# A minibinder for cobalt-precorrin 5A hydrolase

A proline, set in a loop among leucines and arginines, marks this site on cobalt-precorrin 5A hydrolase from Oceanospirillales. All structures and outcomes here come from prediction, and none from experiment.

Target sequence: MSGQALKVVGFGFRRGASLASLAGLLDTLTQRFGAIDALAATQSMRPLVQSLGQARCLNVILVADAHLPSVTTLTQSVQSLQARGTGSVAEAVALLAAGPGAHLLGPRHICADRQATAAIAIGRSL

Starting binder, 63 residues: SSAMELLEELFAGYPPDDPDARRMKREVRREFERLRPGPEEAEEVLQRLYEKHWERYVRAKRR

Here is the predicted structure of the unmutated complex.
């Protein structure tokens, strides 16, 4: 992978989500897409993702919740649209954290208990 | 089955009037039903089929 393009896994999850579920999503995406440069979360959701980042030695990029509507997502949920003005929190945080010109590398993944979703994006080479 | 529940969750996020998303869901379901994976691998197989058709979907949405 390019050393200049940032590969980022972004998360969206409900209040019942577990660290194990997020770790499983990360493991699946890492197996599929190779090494991950950073994790991403909104500031309002940071504690669980920061715990994962510490456990996996990965930086966590925090995105302001106010910026979520500024990106167009491929999928939507009614909860995200009503609460945050974005279609998919996981897609939005991954795209914002990966930087300008980012695109999704694959579809979102939903964990087995359905409490968490992850998406992976890559930024543009500068 | 848990794989069919996953299929419904994956596609619930698409606009209901998007014909490309409806086609993608139909093709993923059809291939999944033809392959008939065992229960331990079913969700993984579904996710890989979804990813395959998702790439076509994304290309259709880019210009």

The binder meets the target through helix 1, the following loop and helix 3. Each variant is built on, and compared with, the best design so far, called the incumbent. Swapped residues always belong to the binder, and their contact partners to the target.

## Helix 1 and the following loop

Q: Glu9 and Gly13 hydrogen-bond through their backbones to target Arg108 and Gln76, respectively. How does predicted affinity change with E9L and G13M?

A: It falls sharply, and the model cannot place the binder reliably. Glycine lets backbones approach closely, so methionine may crowd out the bond to Gln76, though neither swap is tested alone.

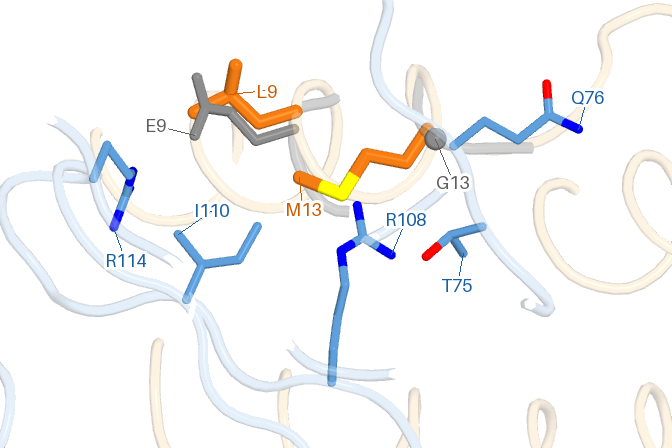
G13M and E9L overlaid on the incumbent's pose near Gln76 and Arg108, with old side chains gray, new ones orange and target residues blue. Throughout, dashed lines are the polar contacts of just the one model drawn; the text goes by what most predictions agree on, which may be fewer bonds.

Q: Tyr14 rests on target Thr75, and Arg48 lies near the like-charged target Arg32. Is the Y14T, R48Q variant worth pursuing for binding?

A: No, it is predicted to bind worse. Thr14 only grazes Thr75 and Gln76, and Gln48 hardly reaches Arg32. Lost packing may outweigh both the relief of repulsion and a new contact between binder Val58 and target Leu74.

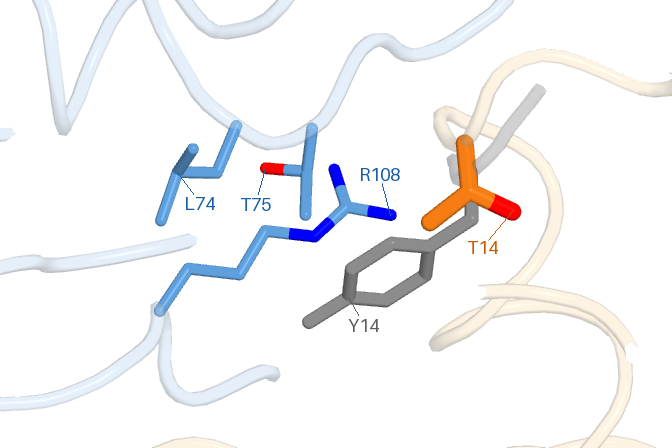
Y14T beside target Leu74, Thr75 and Arg108.

Q: Leu10 packs against target Ile110 and bonds through its backbone to Arg108, while Tyr14 covers Thr75. Is the L10Y, Y14N variant worth synthesizing for tighter binding?

A: No, predicted binding is far worse, with no dependable pose. Tyrosine may be too bulky beside Ile110, and asparagine offers Thr75 little nonpolar surface.

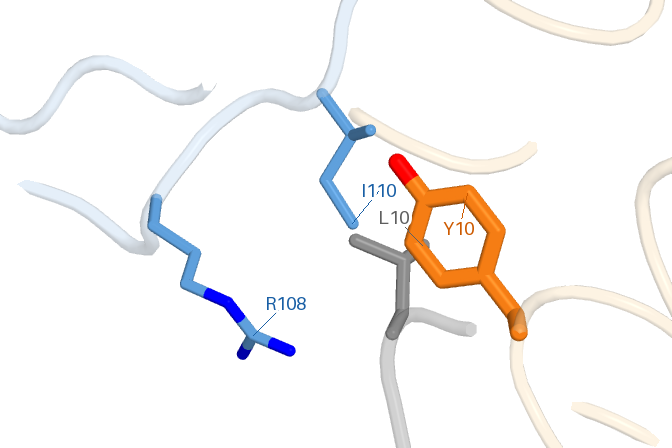
L10Y overlaid on the incumbent's pose near target Arg108 and Ile110.

## Helix 3 and its surroundings

Q: Neither Glu27, in helix 2, nor Glu55, in helix 3, holds a steady target contact. Would E27R with E55H make a stronger or weaker candidate?

A: Stronger, the model suggests, and this variant becomes the incumbent. Arg27 makes no lasting contact, while His55 brushes Leu105. Binder Tyr50 gains a hydrogen bond to Arg108, and binder Glu51 loses its packing against Arg32 but keeps their salt bridge. These small shifts do not clearly explain the gain.

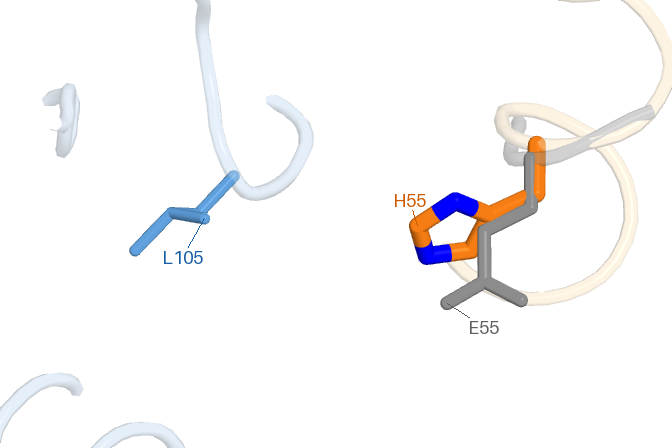
E55H beside target Leu105.

Q: Tyr50 lies on target Pro107 and hydrogen-bonds to Arg108, and His55 brushes Leu105. Is the Y50I, H55E variant predicted to bind more tightly than the incumbent?

A: No, much less tightly, and its placement is uncertain. Glu55 was compatible with docking in the starting design, so suspicion falls on isoleucine, whose branched shape may fit poorly against Pro107.

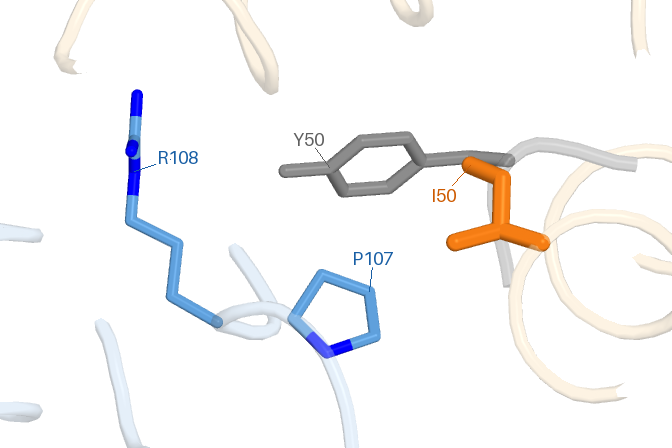
Y50I beside target Pro107 and Arg108.

Q: Glu8, in helix 1, and Tyr57, in helix 3, have no consistent target partners. What do E8D and Y57H do to predicted affinity?

A: It holds about steady, and the incumbent stays. Neither new residue engages the target, which probably explains the tolerance. Binder Tyr50 loses its bond to Arg108 at no evident cost.

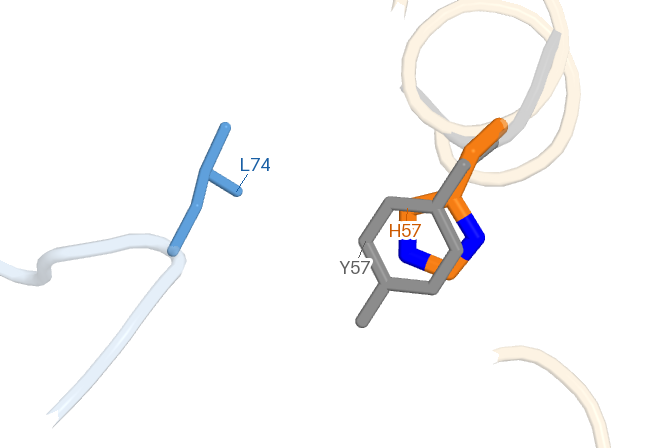
Y57H with target Leu74.

Q: Glu5 skims target Arg114, and Arg48 packs against Arg32 despite their matching charges. Is the E5K, R48Q variant worth pursuing?

A: No, modelled binding is far worse. Lys5 and Gln48 make only glancing contact with those arginines. Lysine may be repelled by Arg114, and glutamine gives up the packing on Arg32.

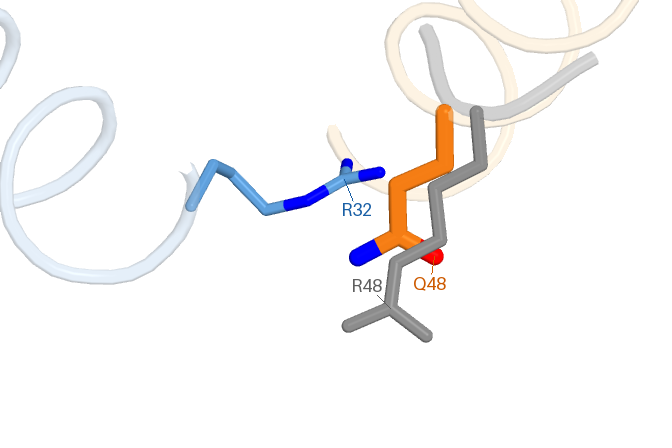
R48Q beside target Arg32.

Q: Glu43 forms a salt bridge with target Arg114, and Glu51 forms one with Arg32 while touching Pro107. For tighter binding, is the E43Q, E51Q variant worth making?

A: No, it is expected to bind worse. Gln43 only skirts Cys111, Ala112 and Arg114, while Gln51 keeps Pro107 and hydrogen-bonds to Arg32. Binder Ser2 and Glu5 gain polar contacts with Arg114, but these apparently cannot replace the two lost bridges.

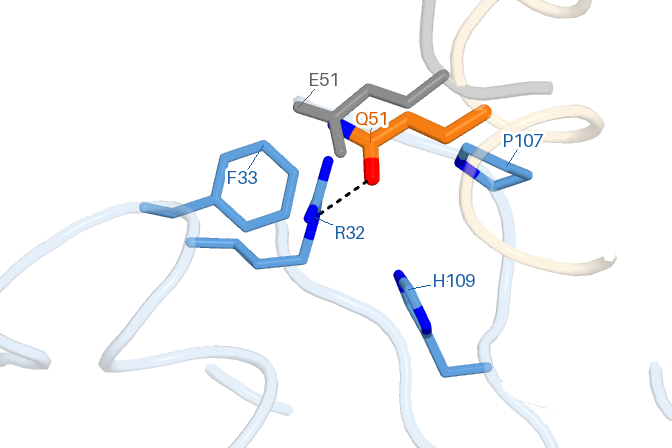
E51Q among target Arg32, Phe33, Pro107 and His109.

## The Pro107 patch and its flanks

Q: Leu10 packs on target Ile110, and Trp54 spans Leu74, Leu104, Leu105, Gly106 and Pro107. Would L10Q with W54A strengthen or weaken the candidate?

A: The model weakens it greatly and finds no convincing pose. Alanine cannot cover the broad patch under the tryptophan, and glutamine puts a polar group against Ile110. Either could contribute.

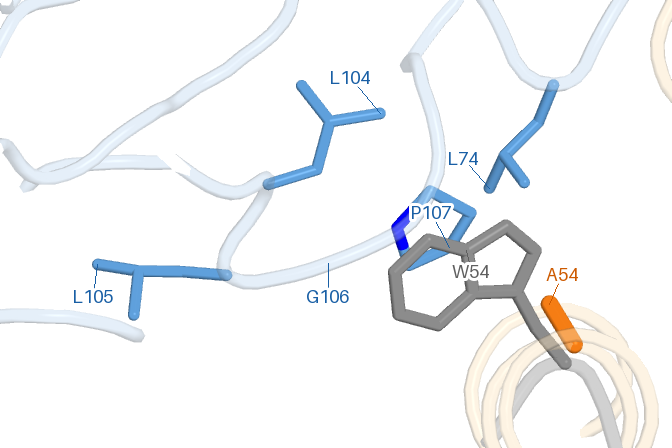
W54A overlaid on the incumbent's pose near target Leu74 and Leu104 through Pro107.

Q: Gly13 shares a backbone hydrogen bond with target Gln76, and Pro16, in the loop, has no steady partner. Does the G13I, P16D variant bind more tightly in the model?

A: No, far less tightly, without a settled pose. As with methionine, a large side chain at position 13 may keep the backbones apart. Losing proline could also loosen the binder's loop.

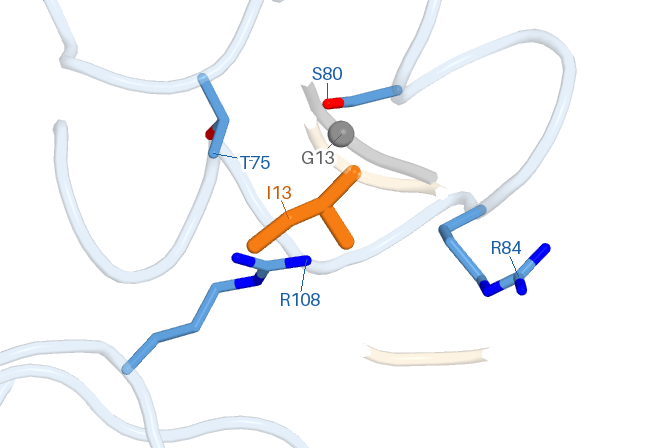
G13I overlaid on the incumbent's pose near target Thr75, Ser80, Arg84 and Arg108.

Q: Gln47 packs on target His109 and bonds to the Arg108 backbone, while Trp54 covers the leucine and proline patch. How does predicted affinity respond to Q47W and W54Y?

A: It drops steeply, and no trustworthy pose emerges. Tryptophan may be too large to sit against the target backbone at position 47, and tyrosine may underfill the patch.

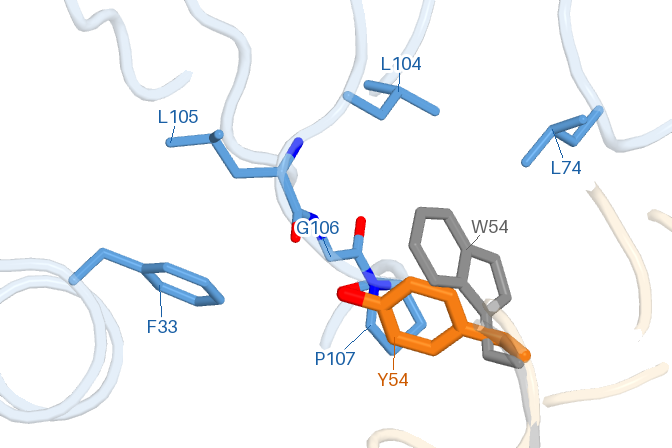
W54Y overlaid on the incumbent's pose near target Phe33, Leu74 and Leu104 through Pro107.

Q: Arg48 and Glu51 both meet target Arg32, by packing and by a salt bridge, and Glu51 also touches Pro107. Is the R48Y, E51W variant worth pursuing?

A: No, computed binding is far worse. Tyr48 scarcely meets Arg32. Trp51 packs against Leu29, Arg32, Phe33, Pro107 and His109 and hydrogen-bonds to His109, but the Arg32 bridge is gone. Binder Ser2 and Leu10 also lose their backbone bonds, suggesting that the added bulk shifts the whole binder.

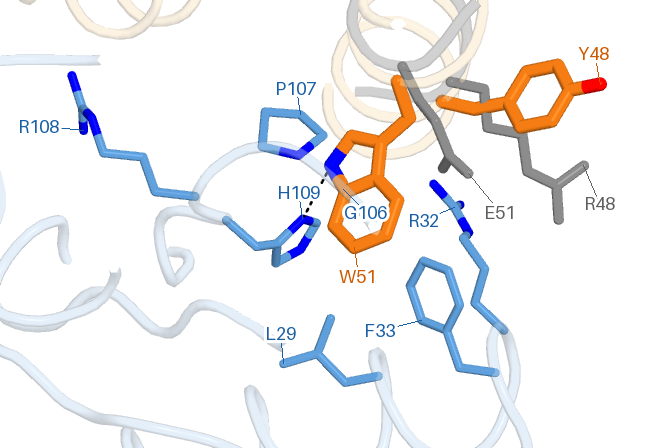
E51W and R48Y near target Leu29, Arg32, Phe33, Pro107 and His109.

## Around Arg108 and Arg114

Q: Glu5 skims target Arg114, while Glu9 packs on Ile110 and bonds through its backbone to Arg108. Is the E5D, E9A variant worth synthesizing for tighter binding?

A: Probably not, as predicted binding looks unchanged, so the incumbent stays. Asp5 still skims Arg114. Ala9 loses the Ile110 packing but keeps the backbone bond, which needs no particular side chain. This points toward G13M as the likelier problem in the earlier pairing with E9L.

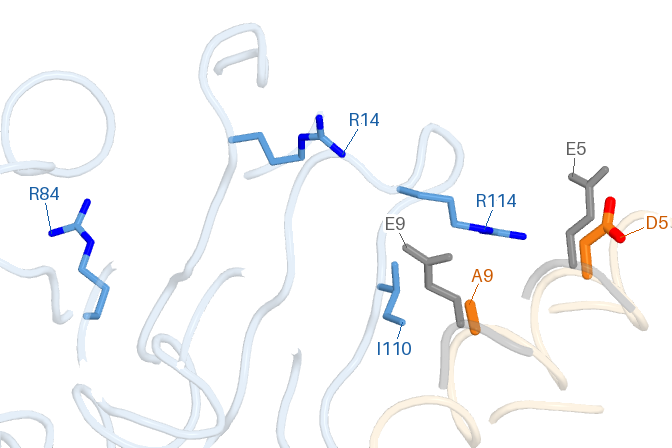
E9A and E5D near target Ile110 and Arg114.

Q: Ser2 bonds through its backbone to target Arg114, and Gln47 engages His109 and the Arg108 backbone. Would S2P with Q47E make a stronger or weaker candidate?

A: Much weaker, by prediction. Pro2 has no steady contact, and Glu47 merely grazes Arg32. Binder Leu6 and Glu43 lose Arg114 too, although binder Glu9 now packs against it. Glutamate lacks glutamine's side-chain hydrogen-bond donor, which may undo the link to the target backbone.

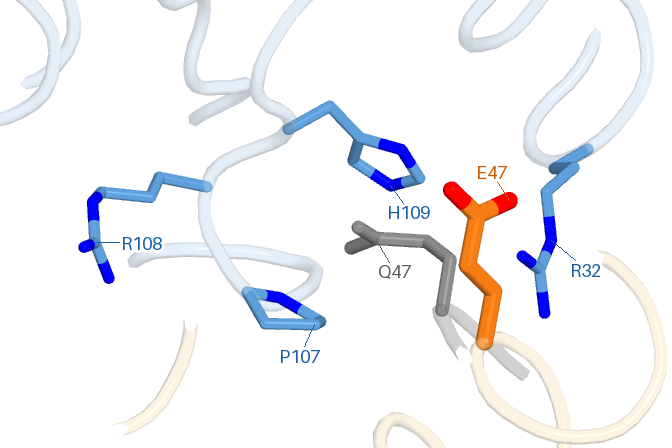
Q47E near target Arg32, Pro107, Arg108 and His109.

Q: Leu6 packs along target Arg114, and Ala12 has no regular partner. Is the L6D, A12W variant predicted to bind more tightly?

A: No, far less tightly, and the model cannot settle on a pose. Aspartate complements arginine's charge but probably cannot replace leucine's packing. Tryptophan may also crowd the interface edge.

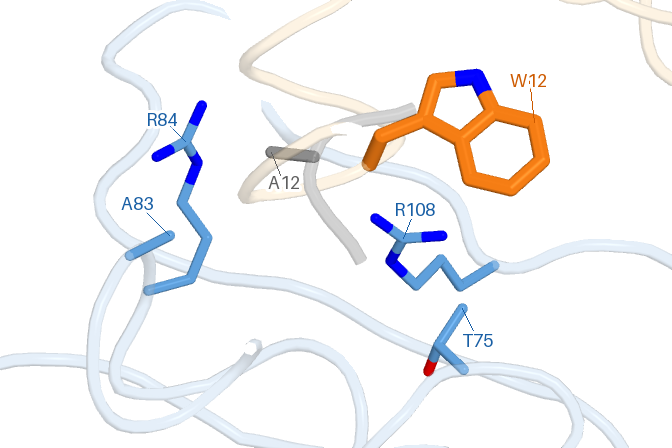
A12W overlaid on the incumbent's pose near target Thr75, Ala83, Arg84 and Arg108.

Q: Glu33, in helix 2, has no steady target contact, while Tyr50 lies on Pro107 and hydrogen-bonds to Arg108. How does predicted affinity change with E33L and Y50Q?

A: It rises, and this variant becomes the incumbent. Leu33 finds no lasting partner, and Gln50 keeps the Pro107 packing without the Arg108 bond. Binder Glu9 gains a salt bridge to Arg114, and binder Gln47 moves its hydrogen bond from the backbone of Arg108 to that of Ile110. The binder may seat better, but both changes also appear in the R48Y, E51W variant, so they cannot fully explain the gain.

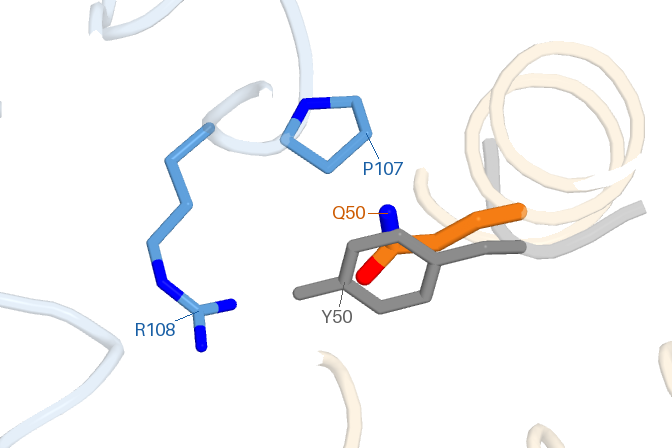
Y50Q beside target Pro107 and Arg108.

## What the target wants

The best design carries E27R, E33L, Y50Q and E55H. It has a confidently modelled interface and is predicted to bind far better than the start.

Final binder: SSAMELLEELFAGYPPDDPDARRMKRRVRREFLRLRPGPEEAEEVLQRLQEKHWHRYVRAKRR

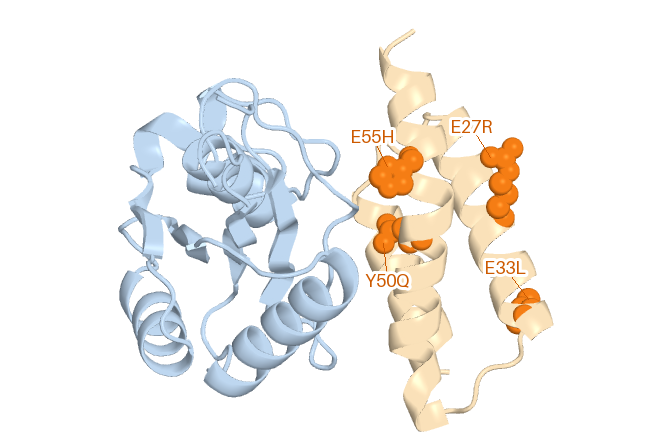
The final complex, with the target pale blue, the binder pale orange and side chains that differ from the start as orange spheres.

Because the swaps come in pairs, lessons about single positions remain inferences. The predictions favor binder Trp54 over the target's leucine and proline patch, Leu6 and Leu10 against Ile110 and Arg114, and Tyr14 on Thr75. They favor glycine at position 13 for close backbone contact, glutamine at 47 for bonding to the target backbone, and glutamine or tyrosine at 50 against Pro107.

The target's Arg114 and Arg32 appear to want acidic partners at binder positions 43 and 51. Binder Arg48 seems worth keeping despite its charge, since every variant replacing it ranks lower. The predictions argue against added bulk at positions 10, 13, 47 and 51, a smaller side chain at 54, and positive charge at 5.